Reading a minibinder interface on a GNAT acetyltransferase

A phenylalanine stands out from one strand of the target, a GNAT family N-acetyltransferase from Nisaea. That strand and a neighbouring helix make up most of the site covered by a 77-residue minibinder. Every structure and every effect on binding described here is computed, not measured.

Target sequence: MTAESPDVFVRPVSEDDAAEIVLLLNRIIDAKTYTAMNELMSVADQRHFIRTLPERAVYLAALDGQSGKLLGVQDCLPDKENGAHCDISTFVSLDVFRKGVGSALFERMIAYTSQFGYRQIRAVIRSTNMQALAFYRAAGFRLGRPSNGKTEAVYLLTD

Starting binder: SNYVYIPFIFPTKEKREEAIKEFEKLKEKFKGKIEKLTGHPFGKKGFEIAFRKKSLENEEFKKALEEKVKFAEELEK

Predicted structure:
Amino acid sequence: MTAESPDVFVRPVSEDDAAEIVLLLNRIIDAKTYTAMNELMSVADQRHFIRTLPERAVYLAALDGQSGKLLGVQDCLPDKENGAHCDISTFVSLDVFRKGVGSALFERMIAYTSQFGYRQIRAVIRSTNMQALAFYRAAGFRLGRPSNGKTEAVYLLTD
Amino acid sequence: SNYVYIPFIFPTKEKREEAIKEFEKLKEKFKGKIEKLTGHPFGKKGFEIAFRKKSLENEEFKKALEEKVKFAEELEK
């Protein structure tokens, strides 16, 4: 029995990642949602998303350190109305042997969003998405009460 | 983490490109000597250097890296 940290490398996404990201996202959509069957993403859509990211956006890929396989992605997009705030989305492979991928992503996301001068990161989660709610709570987000089927979670970036 | 990450956000794209040029010199100097020494642009003005943490055991690399990091930090201002 060997206790070792997962070898997860995190880096910014580039357009060359689009096809692998689409495969990951579509598998997550197919497996997790009761209503997501009509929201499959094309490679062209993902490439466009990457190409048109706002200036202070952060989009990260988590890769297996040995194989280079994509394990997850996470993005923070600036809030249109308040430049001190950003909105986060996290998508991690359903592979149970990849524990810690979301944490690896978020640790790097804190570094990037702090560097950009953000003071708050917000997630909006379907209130029935127990896995996402648990992830954000464990990451240190404060969860609000459910409203209209959604739960807001907030992480404060302090100096 | 098994990696060291050093992100920079430059005031202009021109300063980012200048930092990238200096990083490419570092990468070339240590080609074949330091595994997974990478640089990744992000956003319009961001750039990140990353490498395996154990690479800091190479003193020649550590010194060269510190010089390039200081150079990039000056451009960030």

The binder lays three strands across the site, meeting that phenylalanine, target F9, and the target helix face from R108 to F116. All mutations are in the binder. Each mutant is compared with the template, the best design so far.

1. Problem: Binder P7 grazes target R108 and Q115, and binder K36 hydrogen-bonds to the backbone of target G65. What do P7->L and K36->H do? Solution: The pair is predicted to improve binding and enters the template. L7 rests against target Q115, while H36 keeps the G65 bond and adds contact with target F9. Better nonpolar contact may explain the gain, though neither mutation can be credited alone.

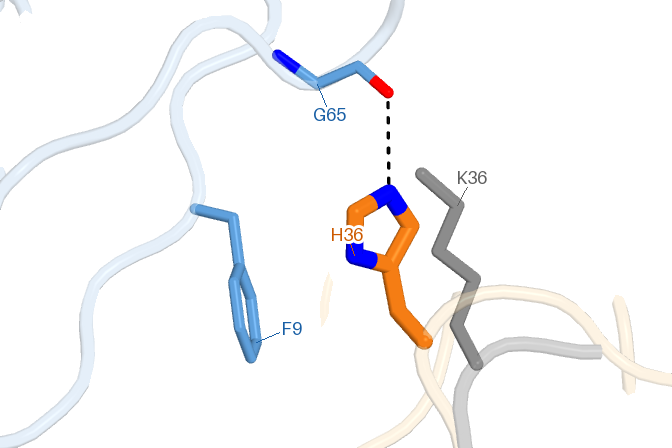
K36->H beside target F9 and G65, with the old side chain gray, the new one orange and target residues blue. Each close-up shows one of several predicted models, with close polar atoms joined by dashes; some don't hold up in repeat predictions, and the text doesn't count them.

2. Problem: Binder E35 has no steady partner, and binder K44 forms a salt bridge with target E55. How does a mutant with E35->K and K44->M fare? Solution: The modelled interaction gets weaker. K35 reaches target F9, M44 meets target Q115 and F116, and the binder shifts, losing the bond from H36 to target G65. The shift may cost more than the new contacts supply.

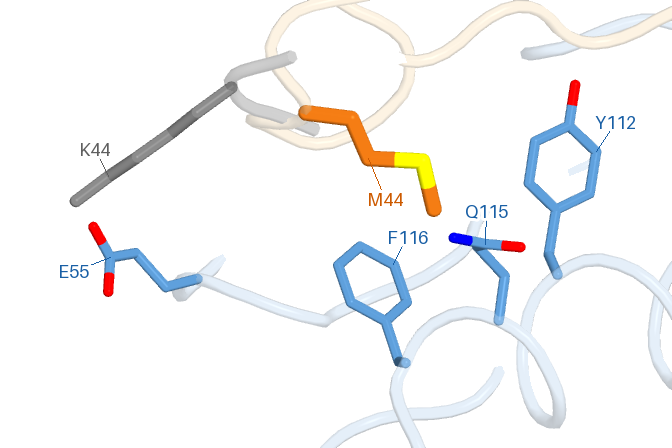
K44->M with target E55, Y112, Q115 and F116.

3. Problem: Binder F42 lies against target Y112, Q115 and F116, and binder A50 against target F9. What follows from F42->L and A50->I? Solution: This mutant is predicted to impair binding. L42 touches target P12, Y112 and F116, and I50 adds target R11, but binder Y5 loses target F9. A missing ring at 42 or crowding at 50 could be responsible.

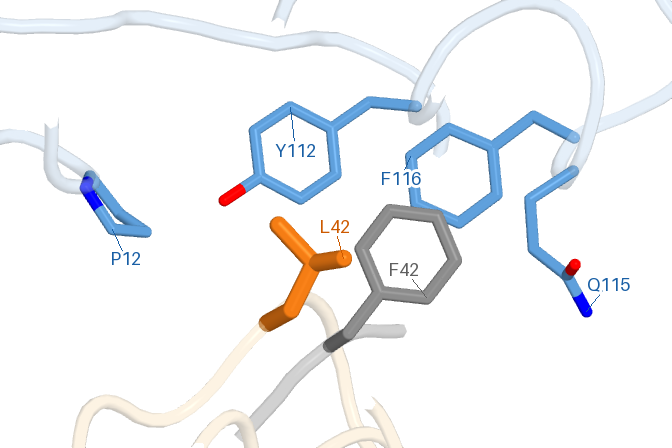
F42->L among target P12, Y112, Q115 and F116.

4. Problem: Binder Y3 hydrogen-bonds to target D7 and covers V8 and F9. Binder R52 pairs with D7 and bonds to the target G65 backbone. What about Y3->E with R52->D? Solution: Predicted binding is greatly impaired, and the binder cannot be placed reliably. Both mutations put negative charge near target D7, so repulsion probably compounds the lost contacts.

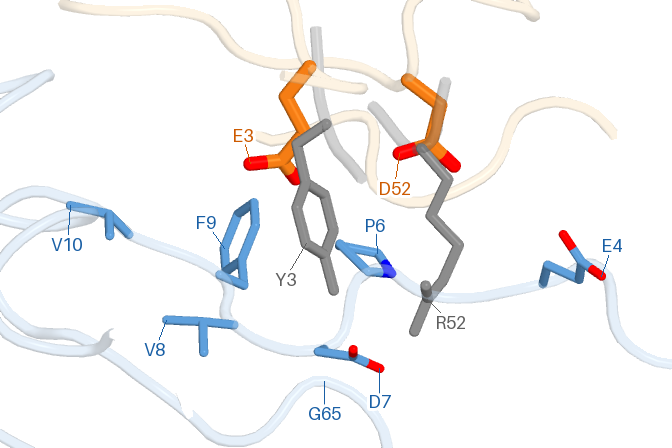
Y3->E and R52->D near target D7, V8, F9 and G65.

5. Problem: Binder L7 and I9 both lean on target Q115. What happens with L7->V and I9->N? Solution: The modelled interaction weakens. V7 touches target Y112 and Q115, but N9 only brushes Q115 and F116. A shorter side chain and a polar one together probably cover this helix face less well.

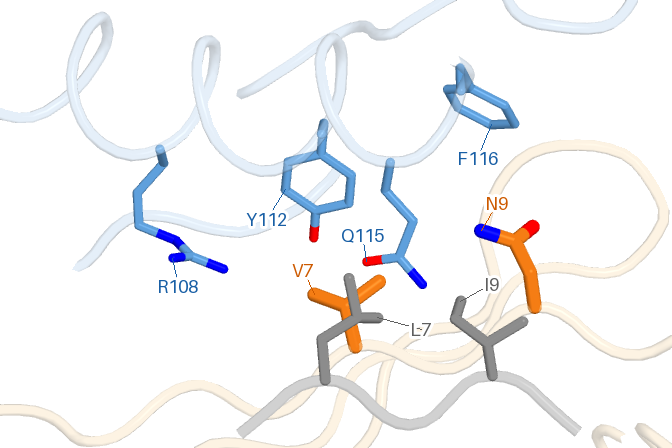
L7->V and I9->N facing target R108, Y112, Q115 and F116.

6. Problem: Binder Y3 holds target D7, V8 and F9, while binder Y5 touches target F9 and R108 and bonds to the V10 backbone. What is the effect of Y3->N and Y5->W? Solution: The modelled interaction gets much weaker, with no dependable binding position. Asparagine offers less surface than tyrosine, and tryptophan is bulkier and lacks the hydroxyl; either could upset the fit.

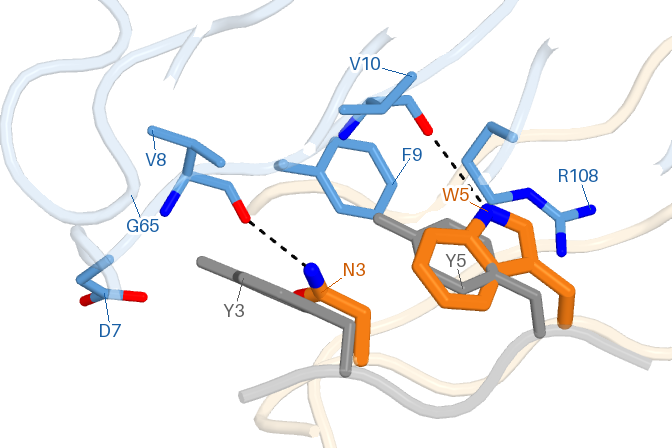
Y3->N and Y5->W along target D7, V8, F9 and V10, with R108.

7. Problem: Binder P41 has no lasting contact with the target. What does P41->L do? Solution: It is predicted to impair binding. L41 reaches target Y112, but binder H36 loses its bond to target G65, and binder H40 leaves target P12. Proline restricts the backbone and may help position its neighbours.

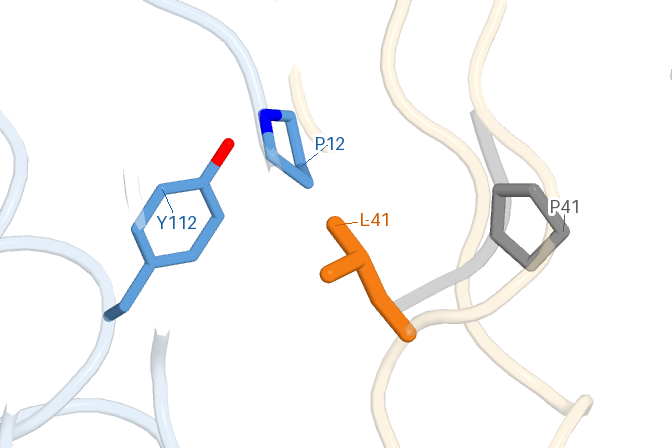
P41->L with target P12 and Y112.

8. Problem: Binder K44 still forms its salt bridge with target E55. What does K44->M do by itself? Solution: The modelled interaction gets much stronger, and this mutant becomes the template. M44 hardly meets E55, but binder L7 gains target A111 and Y112, and binder I9 gains target F116. Releasing the salt bridge may let the binder settle against the helix. The comparison also implicates E35->K in the setback of mutant 2.

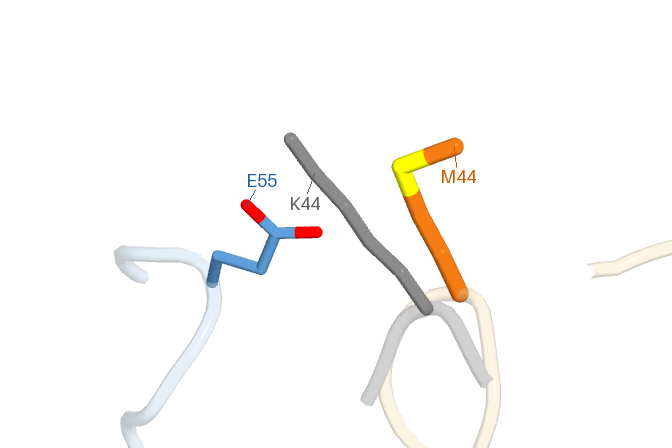
K44->M beside target E55, with the old binder laid onto the new pose.

9. Problem: Binder Y5 contacts target F9, V10 and R108 and bonds to the V10 backbone, while binder P41 skims target P12. What comes of Y5->I with P41->G? Solution: Predicted binding is severely impaired, and no trustworthy complex emerges. Isoleucine cannot make the tyrosine's side-chain hydrogen bond, and glycine loosens the backbone; their shares cannot be separated.

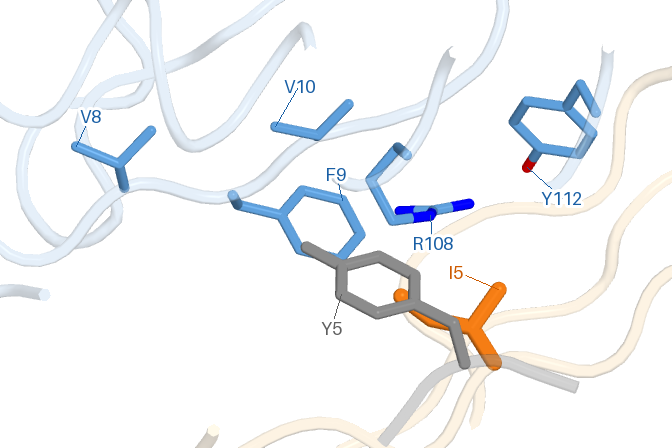
Y5->I near target V8, F9, V10, R108 and Y112.

10. Problem: Binder K45 grazes target E55, and binder A50 sits against target F9. How do K45->S and A50->Q fare? Solution: The modelled interaction becomes far weaker. S45 has no steady partner, while Q50 keeps F9 and adds a bond to the target V10 backbone. The contacts do not explain the loss, although both mutants that enlarge position 50 fall behind.

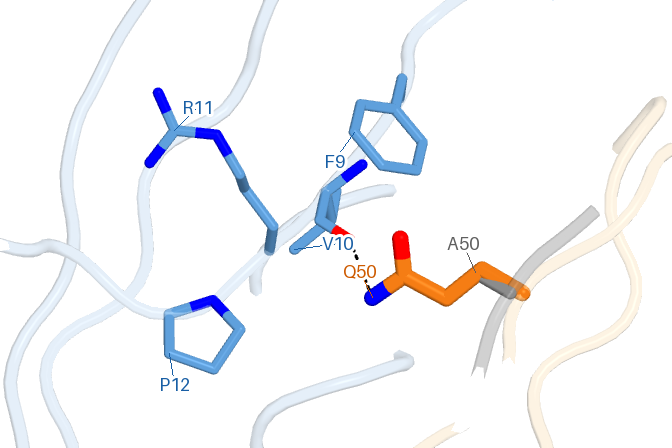
A50->Q beside target F9, V10, R11 and P12.

11. Problem: Binder E48 forms a salt bridge with target R108 and a hydrogen bond with target Y112. What does E48->V do? Solution: The mutation is predicted to impair binding. V48 makes only slight contact with Y112, and binder E76 loses a hydrogen bond to target Q115. The likely cause is that valine can replace neither polar bond of the carboxylate.

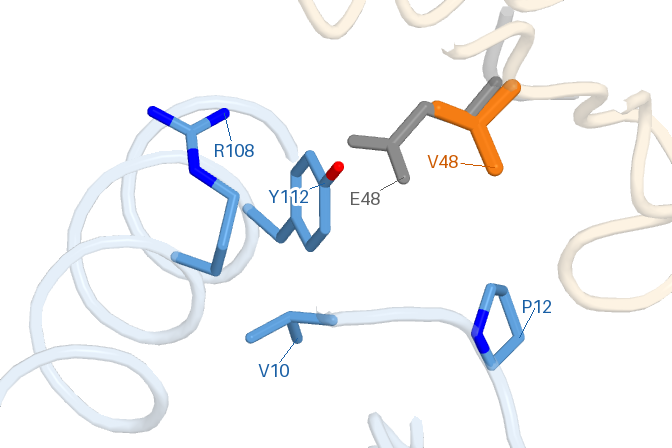
E48->V with target V10, P12, R108 and Y112.

12. Problem: Binder H40 rests on target R11 and P12. What is the result of H40->E? Solution: The modelled interaction gets weaker. E40 keeps P12 but forms no salt bridge with R11, and binder L7 loses target A111 and Y112. The flat histidine ring may suit this surface better than a negative charge.

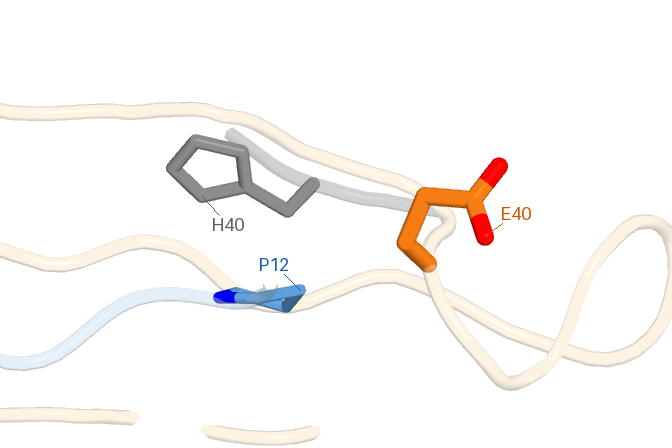
H40->E beside target P12, with the old binder laid onto the new pose.

13. Problem: Binder E48 bridges target R108 and Y112. How does E48->A compare with the template? Solution: It is predicted to impair binding greatly, leaving the binder's placement uncertain. Alanine loses the same polar bonds as valine and fills less space, which may explain the larger penalty.

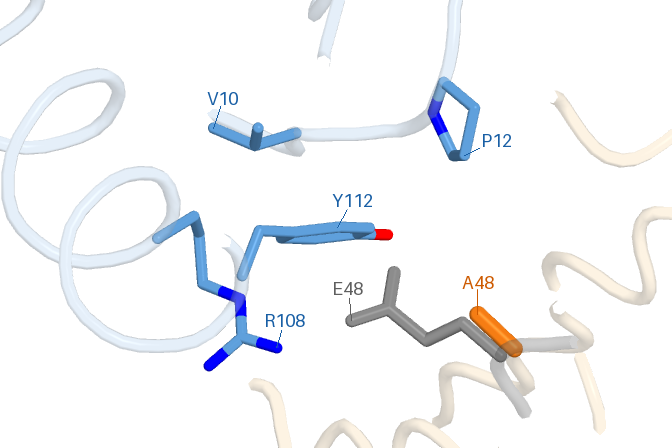
E48->A near target V10, P12, R108 and Y112, with the mutant laid onto the earlier design's pose.

14. Problem: Binder Y5 spans target F9, V10 and R108. What does Y5->E do? Solution: The modelled interaction weakens sharply. E5 forms a salt bridge with R108 but gives up F9 and V10, and binder E48 loses its own bridge to R108. The new charge pair apparently just displaces an existing one, at the price of the tyrosine's contacts.

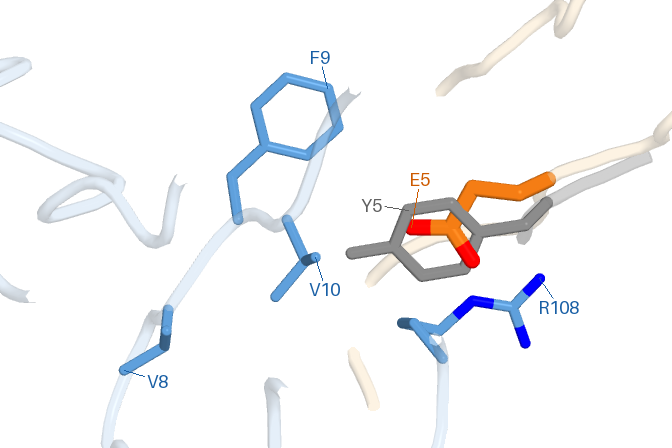
Y5->E with target V8, F9, V10 and R108.

15. Problem: Binder P41 lies at the fringe of target P12. What follows from P41->F? Solution: Predicted binding is strongly impaired. F41 contacts target P12 and Y112, but binder Y5, L7 and H40 lose target V10, A111 and R11, respectively. As with leucine, added bulk here seems to disturb contacts elsewhere.

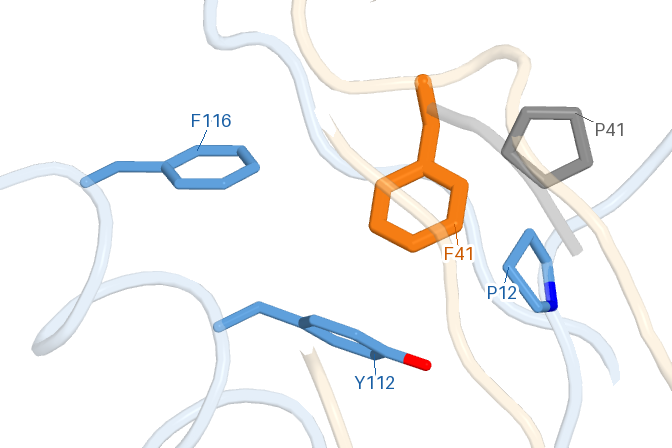
P41->F with target P12, Y112 and F116, the old binder laid onto the new pose.

16. Problem: Binder Y5 bonds to the target V10 backbone, and binder F42 nestles among target P12, Y112 and F116. What happens with Y5->F and F42->Y? Solution: The modelled interaction gets much weaker. Both rings keep their neighbours, but the V10 hydrogen bond disappears, as does the one from binder E76 to target Q115. The missing hydroxyl at 5 is a plausible cause, though the added one at 42 may also fit poorly.

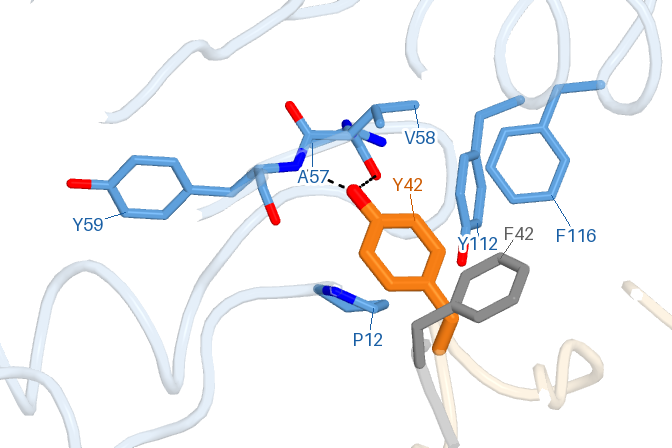
F42->Y among target P12, A57, V58, Y59, Y112 and F116.

17. Problem: Binder I9 touches target Q115 and F116, and binder F42 touches target P12, Y112 and F116. What do I9->L and F42->L do? Solution: Together they are predicted to impair binding substantially. L42 keeps the same partners, but L9 loses F116 and binder L7 loses target A111. Both replacements are hydrophobic, which suggests that shape matters on this patch.

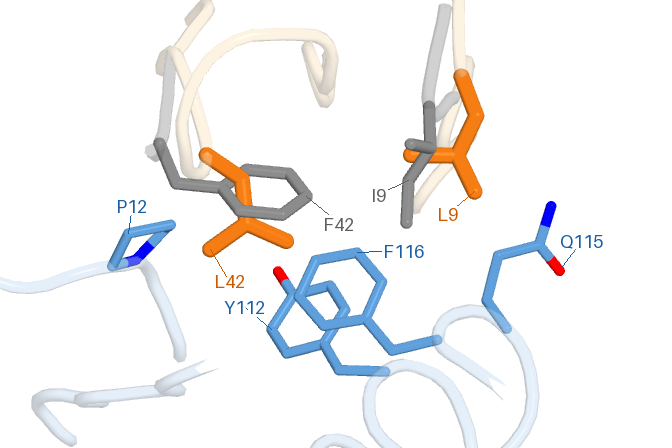
I9->L and F42->L facing target P12, Y112, Q115 and F116.

18. Problem: Binder Y3 engages target D7, V8 and F9, and binder E48 engages target R108 and Y112. How do Y3->R and E48->P fare? Solution: The modelled interaction is far weaker, and the binder finds no reliable position. Arginine could in principle pair with D7, but the ring at 3 and the carboxylate at 48 are gone, and proline may distort the strand.

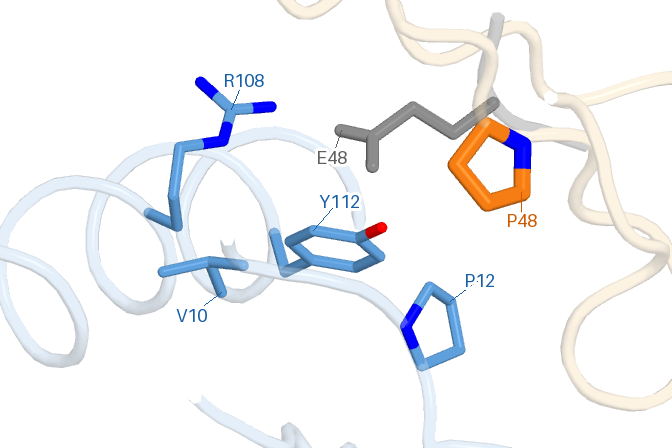
E48->P near target V10, P12, R108 and Y112, with the mutant laid onto the earlier design's pose.

19. Problem: Binder T38 makes only glancing contact with target F9. What does T38->I do? Solution: It is predicted to impair binding heavily. I38 meets F9 more fully, but binder Y5, L7 and I9 lose target V10, A111 and F116, respectively. Extra bulk beside F9 may tip the binder away from the helix.

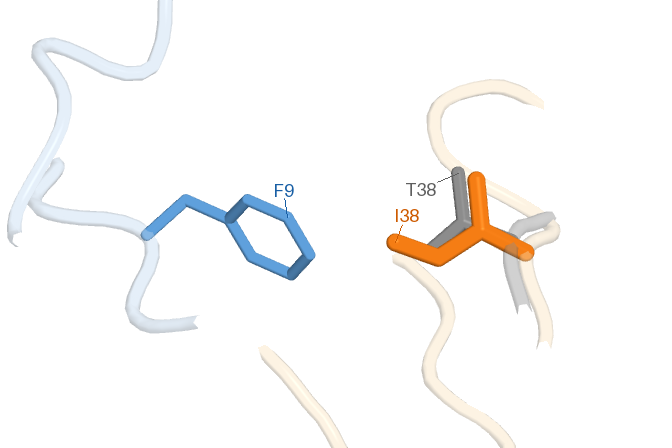
T38->I beside target F9.

The best design is mutant 8, carrying P7->L, K36->H and K44->M. Its modelled interaction is much stronger than that of the starting binder, and its interface is predicted with confidence.

Final binder: SNYVYILFIFPTKEKREEAIKEFEKLKEKFKGKIEHLTGHPFGMKGFEIAFRKKSLENEEFKKALEEKVKFAEELEK

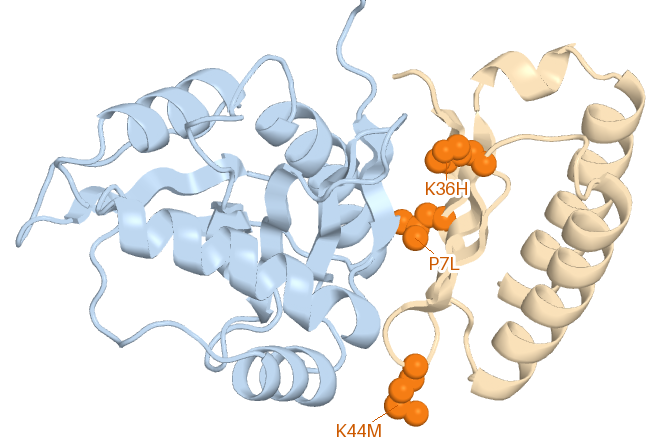
The final complex, with the target pale blue, the binder pale orange and side chains that differ from the start as orange spheres.

Along the target strand, the predictions favor tyrosines at binder positions 3 and 5, which combine contact with F9 and hydrogen bonds to D7 and the V10 backbone. Binder R52 also pairs with target D7, R52 and H36 bond to the target G65 backbone, and H40 covers target R11 and P12. Position 3 and position 52 change only alongside other mutations, so their individual weight is uncertain.

Against the target helix, the predictions favor glutamate at binder position 48 for R108 and Y112, and the hydrophobic set L7, I9 and F42 for A111, Y112, Q115 and F116. At binder position 44, methionine is preferred to a lysine paired with target E55.

The predictions disfavor replacing binder Y5, E48 or P41, placing acids at 40 or near target D7, and adding bulk at 38 or, less certainly, 50. A new contact is often a poor trade here when it disturbs the binder's fit across both strand and helix.